Nanobody replacements against an MPN domain-containing protein

The nanobody covers a surface formed mainly by helices and loops, where acidic side chains lie among tyrosines and leucines. This surface belongs to the target, an MPN domain-containing protein from an Actinomycetes bacterium. All structures and binding outcomes here are computed predictions, not measurements.

Target sequence: MTLRIRADIVTKILEQSRAEYPDECCGVILGPEGSDSAVELKPMINAAHSPTFYEFDSKDLLALYRELDEKSKEIVVVYHSHTETQAYPSRTDIAYASEPNAHYVLVSTRKEIAPETEFRSYRIIDGEVTEEPVEIITTP

Starting nanobody: EVQLVESGGGLVQAGGSLRLFCAASGFTIIKMNIAWLRQAPGKRREWVALIRRGFKKHYADSVKDRFTISRDNAKNTVSLQMNSLKPEDTAIYFCARLTSKKSRLWGQGTQVTVSS

Folding the sequences together gives this model.
Amino acid sequence: MTLRIRADIVTKILEQSRAEYPDECCGVILGPEGSDSAVELKPMINAAHSPTFYEFDSKDLLALYRELDEKSKEIVVVYHSHTETQAYPSRTDIAYASEPNAHYVLVSTRKEIAPETEFRSYRIIDGEVTEEPVEIITTP
Amino acid sequence: EVQLVESGGGLVQAGGSLRLFCAASGFTIIKMNIAWLRQAPGKRREWVALIRRGFKKHYADSVKDRFTISRDNAKNTVSLQMNSLKPEDTAIYFCARLTSKKSRLWGQGTQVTVSS
């Protein structure tokens, strides 16, 4: 599979990751129900406030699911940043992945790699991680 | 088959208690966000309680301090203890695996009726 994602969304995720450093940033990208179209960026607060862990706030998560139902949307991407490690899901990330149909995007802000080049996408299904290509597009 | 099945509903007098159960088959609930929701006649479905994969619990303000959500990993179940029931708690209660719509799973619901 391939994640197709707009360049402006990638830029905003990278900006968020730099702005929230040294904490991990997180969020989702929504799309129309039944689609694989990652079109609406929704940055979210990392309730853990941590450089090594992310967690959505429970009220924000419930509000998100209500919006998905009411507006016929789906979570297409779940993303977060790593601050000192590569853009690969940790054992904890794999254990707590609860969106089997979503693309799991990681960006790393570690000093040795340009943030715009370490932006990777994975599928996490029943604890199994598979990396997929990322195609950055400029327009819908 | 992947499914959720609710049970434990019934008729109870105001001030009484009920315990609802949600049994999962085809997947393990310990890693999942599981919610109880309810739908009263003529109203929208509303969330009631959430138990997260880290055992954190969250409740709607209307049921806080009266309802308790719990998980039994050995039985692969989630329960909702409902105390001090009020007529406005009358609804069909659903449990759900909270994911995006493609993978979200609902039970068929169990009726709770609270009489005056």
């Amino acid at each position: 599979m391939t994640l197709r994602i707009r360049a402006d969304i990638v830029t905003k995720i990278l900006e968020q990751s730099r702005a929230e450093y040294p904490d991990e940033c997180c969020g989702v990208i929504l799309g129309p129900e039944g689609s694989d179209s990652a079109v609406e960026l929704k940055p979210m607060i990392n309730a853990a406030h941590s450089p090594t862990f992310y967690e959505f706030d429970s009220k924000d998560l419930l509000a998100l699911y209500r919006e998905l139902d009411e507006k016929s949307k789906e979570i297409v991407v779940v993303y977060h940043s790593h601050t000192e490690t590569q853009a690969y899901p940790s054992r904890t990330d794999i254990a707590y992945a609860s969106e089997p149909n979503a693309h799991y995007v990681l960006v790393s802000t570690r000093k040795e790699i340009a943030p715009e080049t370490e932006f990777r996408s994975y599928r996490i299904i029943d604890g199994e991680v598979t990396e997929e290509p990322v195609e950055i597009i400029t327009t819908p | 088959e992947v499914q959720l099945v609710e049970s434990g509903g019934g008729l109870v007098q105001a001030g009484g208690s009920l315990r609802l159960f949600c049994a999962a088959s085809g997947f393990t609930i310990i890693k999942m966000n599981i919610a109880w929701l309810r739908q009263a006649p003529g109203k929208r479905r509303e969330w009631v309680a959430l138990i997260r994969r880290g055992f954190k619990k969250h409740y709607a303000d209307s049921v806080k301090d009266r309802f308790t959500i719990s998980r039994d990993n050995a039985k692969n179940t989630v329960s909702l203890q409902m105390n001090s029931l009020k007529p406005e708690d009358t609804a069909i209660y659903f449990c759900a695996r909270l994911t995006s719509k493609k993978s979200r799973l609902w039970g068929q619901g169990t009726q709770v009726t609270v009489s005056s």

Numbering is sequential along each chain and follows no antibody scheme. Replacements are always in the binder, and the residues they contact are the target's. Each variant is built on and compared with the reference, the best design so far.

Is R52Q+T99A+S100P+K102Q predicted to raise affinity? In the binder's CDR2, Arg52 forms a salt bridge with Glu55 and hydrogen-bonds to Phe56 and Ser58. In CDR3, Thr99 grazes Tyr65, Ser100 hydrogen-bonds to Glu99, and Lys102 rests on Asn101.

Result: No, predicted affinity is about the same, and the reference stays. Gln52 keeps the hydrogen bonds, and Pro100 packs against Ile75 and Val78. The pose shifts, however, and binder positions 44, 52 and 56 lose their salt bridges, perhaps cancelling the gains.

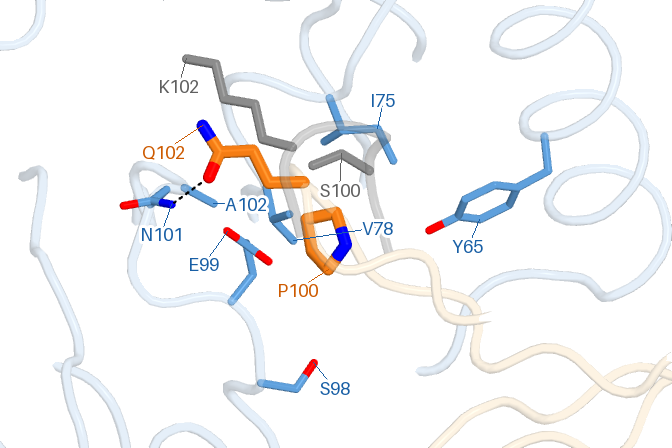
S100P and K102Q near target Ile75, Val78 and Glu99, with old side chains gray, new ones orange and target residues blue. Dashes in these pictures mark polar contacts in a single prediction; the text goes by what most predictions agree on, which may be fewer bonds.

Would L98I+S100T make modelled binding worse or better? In CDR3, Leu98 packs against Tyr65 and bonds to it through the backbone, while Ser100 touches Ile75 and Glu99.

Result: Worse, and no reliable pose emerges. Both new side chains branch close to the backbone, which might crowd the loop.

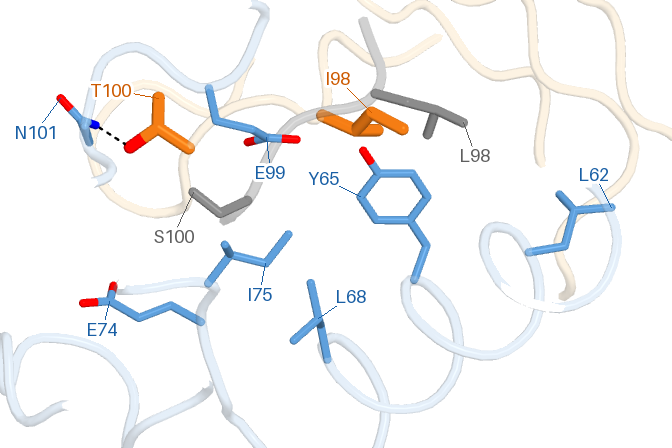
L98I and S100T near target Tyr65, Ile75 and Glu99.

Is R53A+G54R+S100R predicted to be beneficial, detrimental or neutral? In CDR2, Arg53 packs on Tyr96 and bonds to its backbone, and Gly54 brushes the same tyrosine. Ser100 bonds to Glu99.

Result: Strongly detrimental. The binder's placement is uncertain, so contacts offer no explanation, though arginine may be too bulky for position 100.

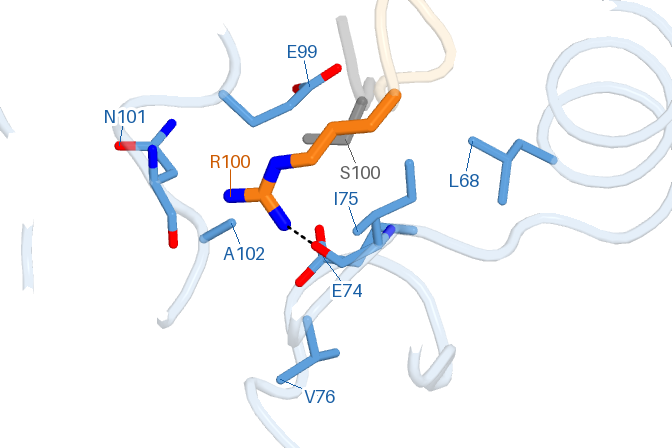
S100R near target Glu74, Ile75 and Glu99.

Would L50N+S103Q+R104K be a stronger or weaker candidate in the model? Leu50 in CDR2 packs against Leu62. In CDR3, Ser103 touches Pro100, and Arg104 lies on Tyr65 and pairs with Asp69.

Result: Much weaker, it seems, with no dependable pose. Putting polar asparagine against a target leucine is one plausible cost, but it is not tested alone.

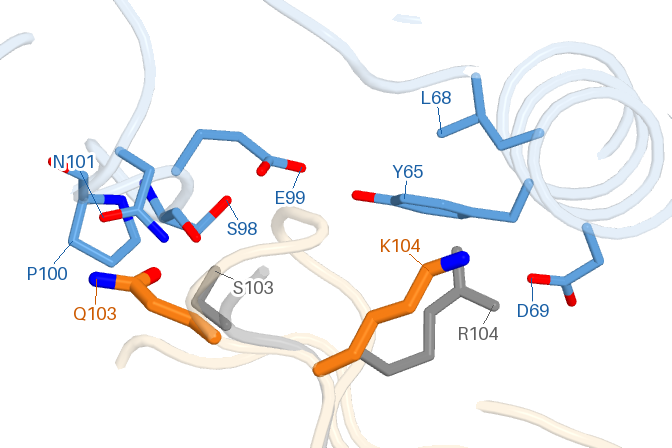
S103Q and R104K, overlaid on the earlier pose, near target Tyr65, Asp69 and Pro100.

Is predicted complex formation favoured or disfavoured by N33K+R52K+R53K+K101L? Asn33 in CDR1 grazes Leu61, Arg52 pairs with Glu55, and Arg53 contacts Tyr96. Lys101 in CDR3 forms a salt bridge with Glu33.

Result: Strongly disfavoured. The model cannot place this variant confidently, so the cause is unclear. Leucine does remove a positive charge facing an acidic surface.

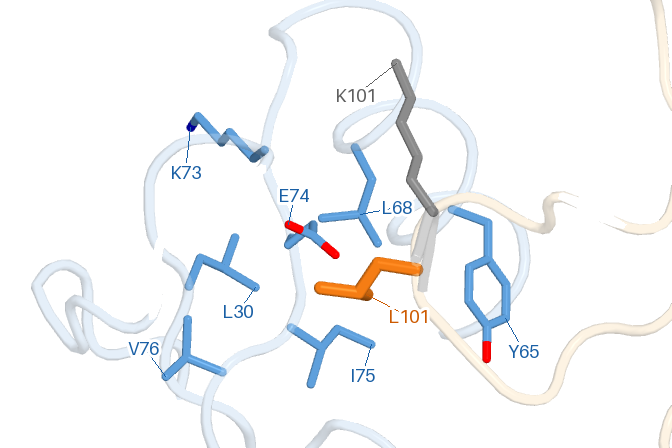
K101L, overlaid on the earlier pose, near target Leu68, Glu74 and Ile75.

If R52Q+K56R+H58Y were made, would predicted binding suffer? All three sit in CDR2, where Arg52 and Lys56 both pair with Glu55 and His58 rests on the target's Ser58.

Result: No, it would improve, and this variant becomes the reference. Gln52 retains the hydrogen bonds to Phe56 and Ser58. Arg56 keeps the salt bridge and also reaches the backbone of Ala47, while Tyr58 spreads across Ser58, Lys59 and Leu62. The broader coverage probably helps, though the credit cannot be divided.

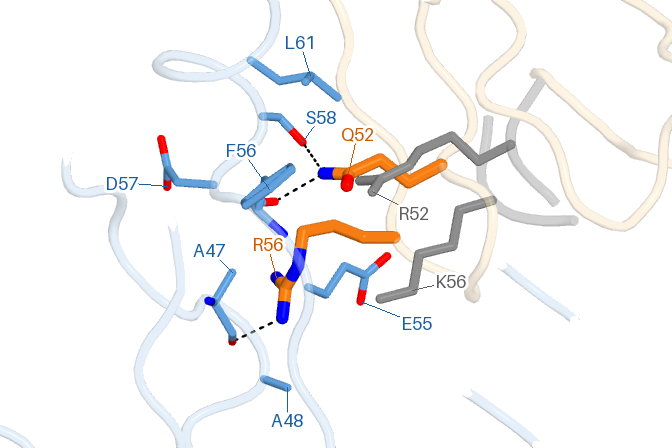
R52Q and K56R near target Ala47, Glu55, Phe56 and Ser58.

Does N33S+R56L+T99D+S100A bring a predicted gain in affinity? Asn33 and Thr99 make only glancing contacts, Arg56 holds Ala47 and Glu55, and Ser100 bonds to Glu99.

Result: No, it lowers predicted affinity. Leu56 still packs but cannot form a salt bridge, and Asp99 brings a negative charge close to the target's Glu99. Either could outweigh Ala100's new backbone bond with Ile75.

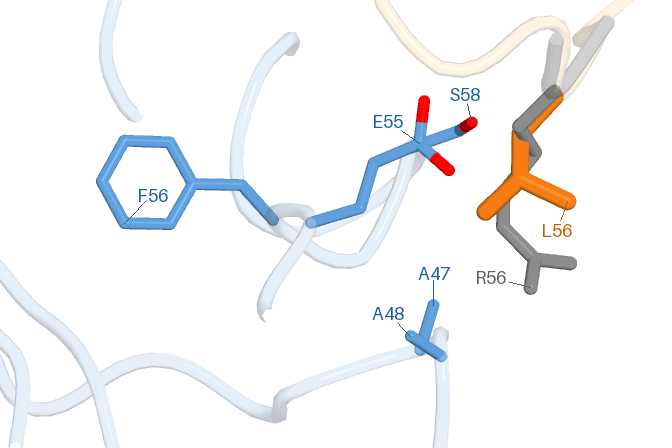
R56L near target Ala47 and Glu55.

Would modelled binding be worse or better with R53T+G54L+Y58I? Arg53 contacts Tyr54 and Tyr96, Gly54 skims Glu55, and Tyr58 covers Ser58, Lys59 and Leu62.

Result: Neither, so the reference stays. Thr53 still touches Tyr96, and Leu54 adds packing on Phe53, Glu55 and Tyr96, while Ile58 falls short of Leu62. The gain and loss may balance.

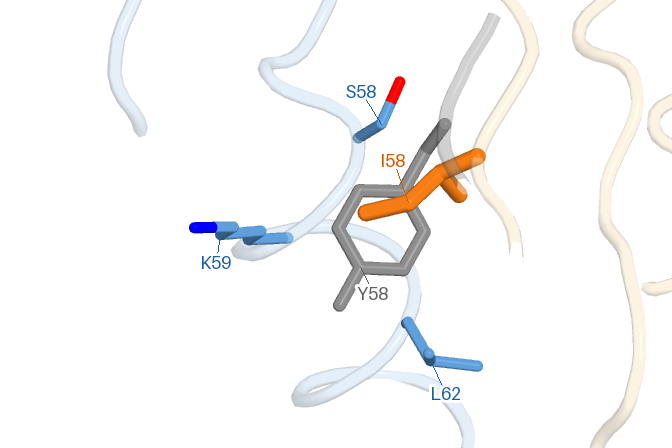
Y58I near target Ser58, Lys59 and Leu62.

Which predicted label fits G54R+S100A: beneficial, detrimental or neutral? Gly54 has only slight contact with Glu55, and Ser100 hydrogen-bonds to Glu99.

Result: Beneficial, and both replacements carry forward. Arg54 packs on Phe53, Ala100 packs on Glu99, and the binder's Lys101 switches its salt bridge from Glu33 to Glu74. Filling the space beside Phe53 may help. Each replacement appeared earlier in a losing variant, so a group's failure need not condemn every member.

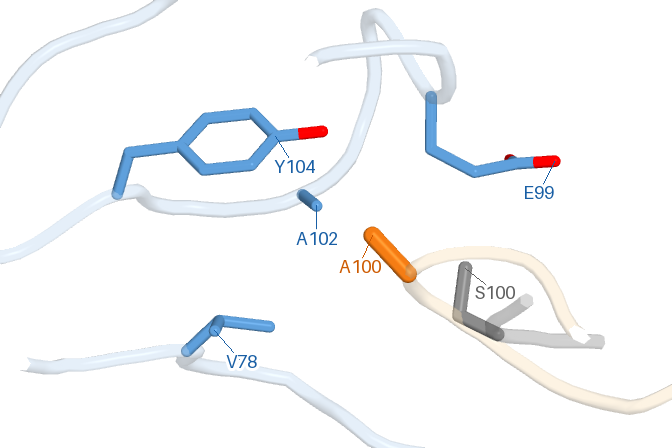
S100A, with the old binder overlaid on the new pose, near target Val78, Glu99 and Ala102.

Is A100V+K101W expected to be a stronger or weaker candidate? Ala100 rests on Glu99, while Lys101 pairs with Glu74 and hydrogen-bonds to the backbones of Ile75 and Asn101.

Result: Far weaker, it seems. Val100 adds contact with Ile75, but Trp101 only packs on Glu99. Losing lysine's charge and hydrogen bonds is a likely cost.

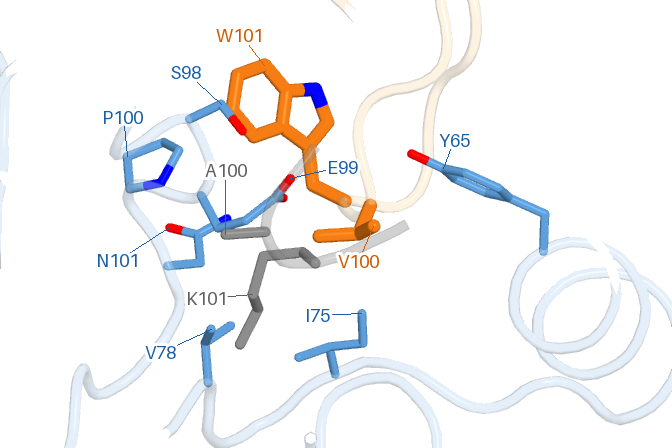
A100V and K101W near target Ile75, Glu99 and Asn101.

Does the model favour or disfavour complex formation with R53L+F55G+T99A+K101R? Arg53 packs on Tyr96, Phe55 in CDR2 has no lasting contact, Thr99 bonds through its backbone to Tyr65, and Lys101 pairs with Glu74.

Result: Favoured, making this the reference. Leu53 keeps the Tyr96 packing, Gly55 and Ala99 hardly touch the target, and Arg101 makes a backbone bond to Glu74. These sparser contacts do not explain the gain.

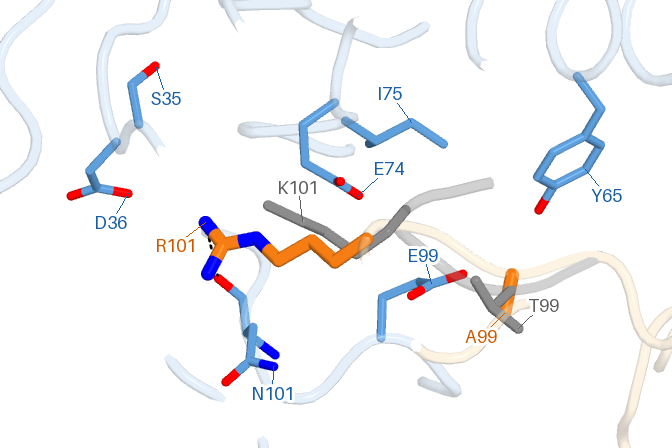
T99A and K101R, with the old binder overlaid on the new pose, near target Tyr65, Glu74 and Glu99.

Would predicted binding suffer under R54A+R56L+L98R+R101M? In this reference, Arg54 contacts Tyr54 and Tyr96, Arg56 holds Ala47 and Glu55, Leu98 lies against Tyr65, and Arg101 bonds to Glu74.

Result: Yes, badly. Arg98 gains a salt bridge with Glu99 but loses the backbone bond to Tyr65, and Leu56 gives up both Ala47 and the Glu55 salt bridge. One new ion pair apparently cannot repay these losses and the removal of three arginines.

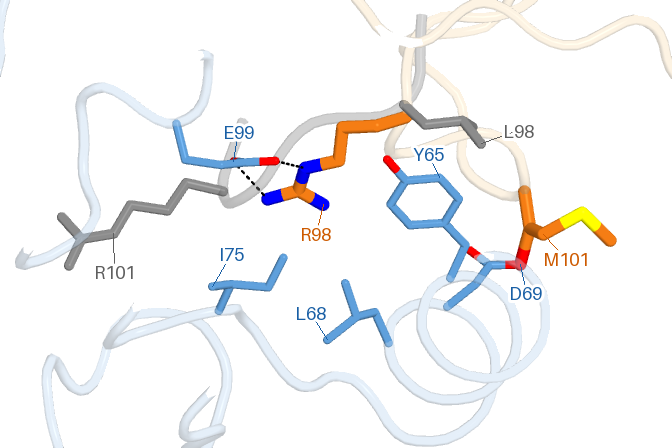
L98R and R101M, with the old binder overlaid on the new pose, near target Tyr65, Asp69 and Glu99.

Is K31R+S103R expected to increase affinity? Lys31 in CDR1 packs on Tyr96, while Ser103 now has no persistent contact.

Result: Yes, predicted affinity improves, and both join the reference. Arg31 keeps the packing and bonds to the backbone of Ala95. Arg103 bonds to the backbone of Ser98, pairs with Glu99 and packs on Pro100. Arginine's reach and multiple hydrogen-bond donors seem to suit this stretch of exposed backbone.

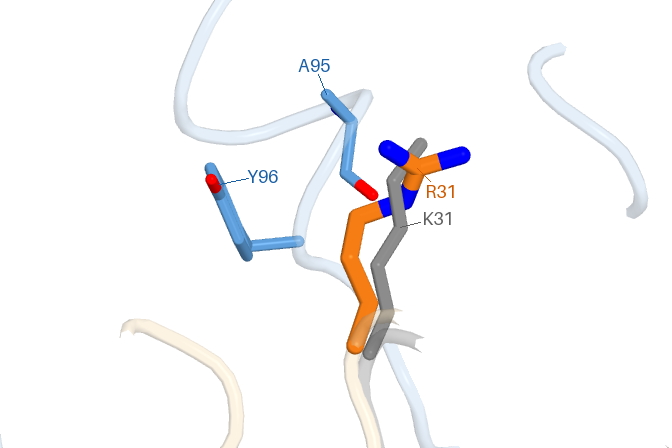
K31R beside target Ala95 and Tyr96.

Would T28N+M32Y make computed binding worse or better? Neither Thr28 nor Met32, both in CDR1, has a steady contact with the target.

Result: Worse. Asn28 remains out of contact and Tyr32 reaches Ser98, but the binder's Arg31 loses its packing on Tyr96. The new ring may disturb its neighbour.

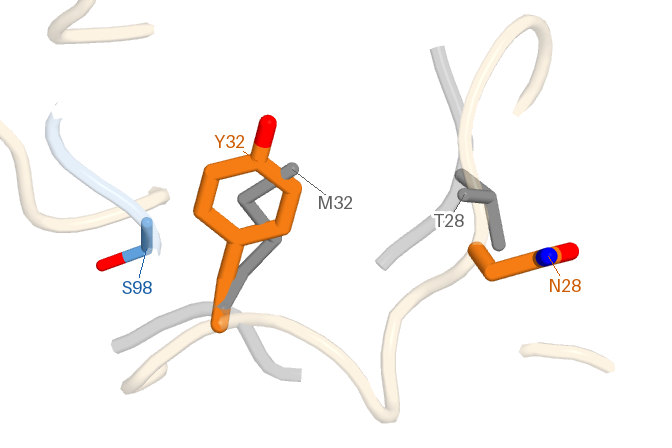
T28N and M32Y, shown with target Ser98.

In the model, is R31G+Y58R+R101E+R104S beneficial, detrimental or neutral? Arg31 holds Ala95 and Tyr96, Tyr58 covers Ser58, Lys59 and Leu62, Arg101 now pairs with Glu33, and Arg104 pairs with Asp69.

Result: Severely detrimental. Gly31, Glu101 and Ser104 scarcely reach the target, and Arg58 touches only Ser58. The binder's Arg44 and Arg103 also lose their salt bridges. Reduced packing and poorer charge matching probably both contribute.

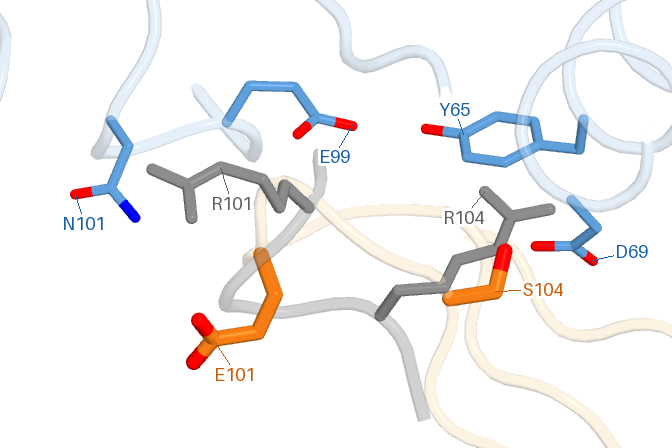
R101E and R104S, with the old binder overlaid on the new pose, near target Tyr65, Asp69 and Glu99.

Would K102Q+R104T be a stronger or weaker predicted binder? Lys102 has no stable contact, whereas Arg104 packs on Tyr65 and pairs with Asp69.

Result: Neither; it seems equivalent and is not adopted. Both new residues only graze the target, and the binder's Arg44 and Arg101 lose their salt bridges too. Its Arg54 gains one with Asp93, which may compensate.

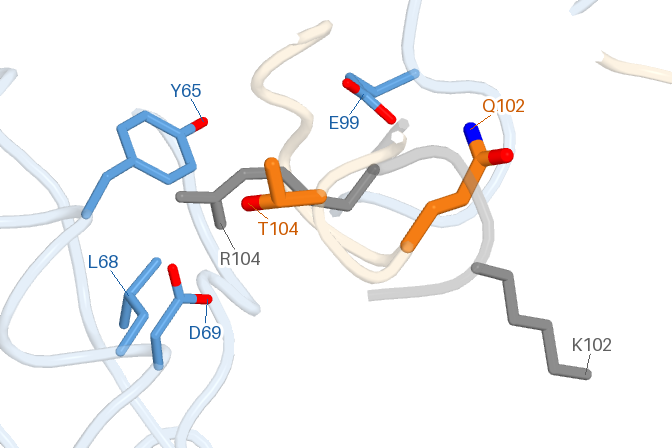
K102Q and R104T near target Tyr65, Asp69 and Glu99.

Is the modelled complex favoured or disfavoured by R31M+A99Q? Arg31 bonds to Ala95 and packs on Tyr96, while Ala99 brushes Tyr65 and Glu99.

Result: Heavily disfavoured. Met31 merely packs on Ala95, Gln99 adds nothing, and the binder's Arg103 loses its bonds to Ser98 and Glu99. Arg103 also let go when Arg31 became glycine, suggesting that the two arginines support each other.

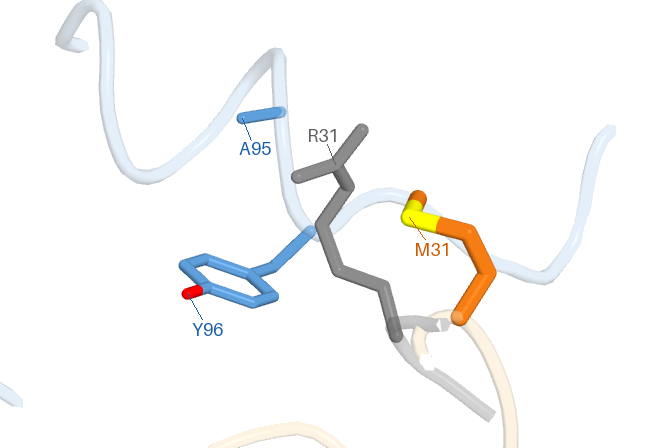
R31M beside target Ala95 and Tyr96.

If T28N+N33H+R104T were made, would predicted binding suffer? Thr28 has no regular contact, Asn33 skims Leu61 and Tyr65, and Arg104 contacts Tyr65 and Asp69.

Result: No, it would hold steady, leaving the reference in place. His33 packs on Leu61 and Thr104 hydrogen-bonds to Asp69, perhaps offsetting the salt bridges lost at binder positions 101 and 104.

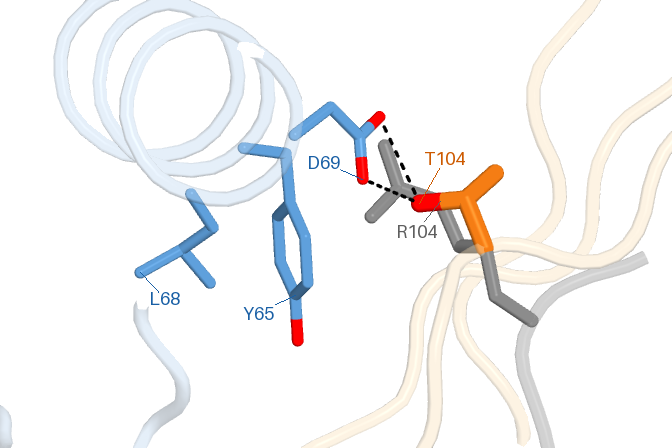
R104T near target Tyr65, Leu68 and Asp69.

The best design overall is the reference established by K31R+S103R. It carries K31R+R52Q+R53L+G54R+F55G+K56R+H58Y+T99A+S100A+K101R+S103R, has a confidently modelled interface, and is predicted to bind far better than the starting nanobody.

Final nanobody: EVQLVESGGGLVQAGGSLRLFCAASGFTIIRMNIAWLRQAPGKRREWVALIQLRGRKYYADSVKDRFTISRDNAKNTVSLQMNSLKPEDTAIYFCARLAARKRRLWGQGTQVTVSS

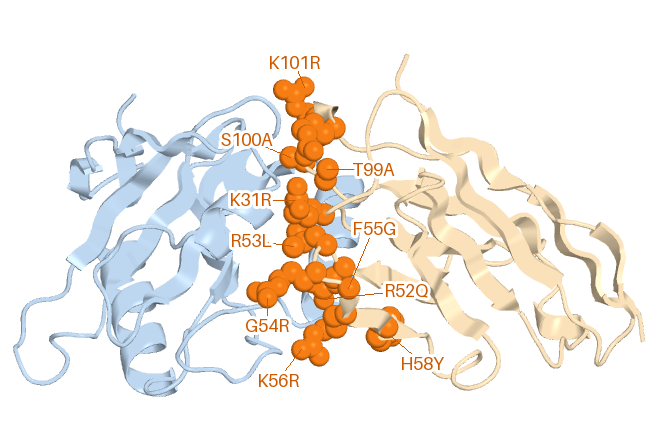
The whole final complex, with the target pale blue, the binder pale orange and side chains that differ from the start as orange spheres.

The predictions favour a binder with a hydrophobic core of contacts and positive charges around it. The binder's Trp47, Leu50, Tyr58 and Leu98 cover the target helix bearing Leu62 and Tyr65, and its Gln52 supplies hydrogen bonds to Phe56 and Ser58 without needing a charge. Binder positions 53 and 54 offer packing against the target's Tyr96 and Phe53, with leucine and arginine in the best design.

Arginine is favoured at binder position 31 for the target's Ala95 and Tyr96, at 56 for Ala47 and Glu55, and at 103 for Ser98 and Glu99. Position 101 appears to need a positive side chain, although its acidic partner varies. Framework Arg44 pairs with the target's Glu70, while position 104 tolerates threonine in place of arginine. Small alanines suit binder positions 99 and 100.

Because replacements come in groups, the warnings are inferences. The predictions argue against acidic side chains at binder positions 99 and 101, uncharged ones at 31, 56 and 101, threonine, valine or arginine at 100, tyrosine at 32, and giving up either Leu50 or Leu98.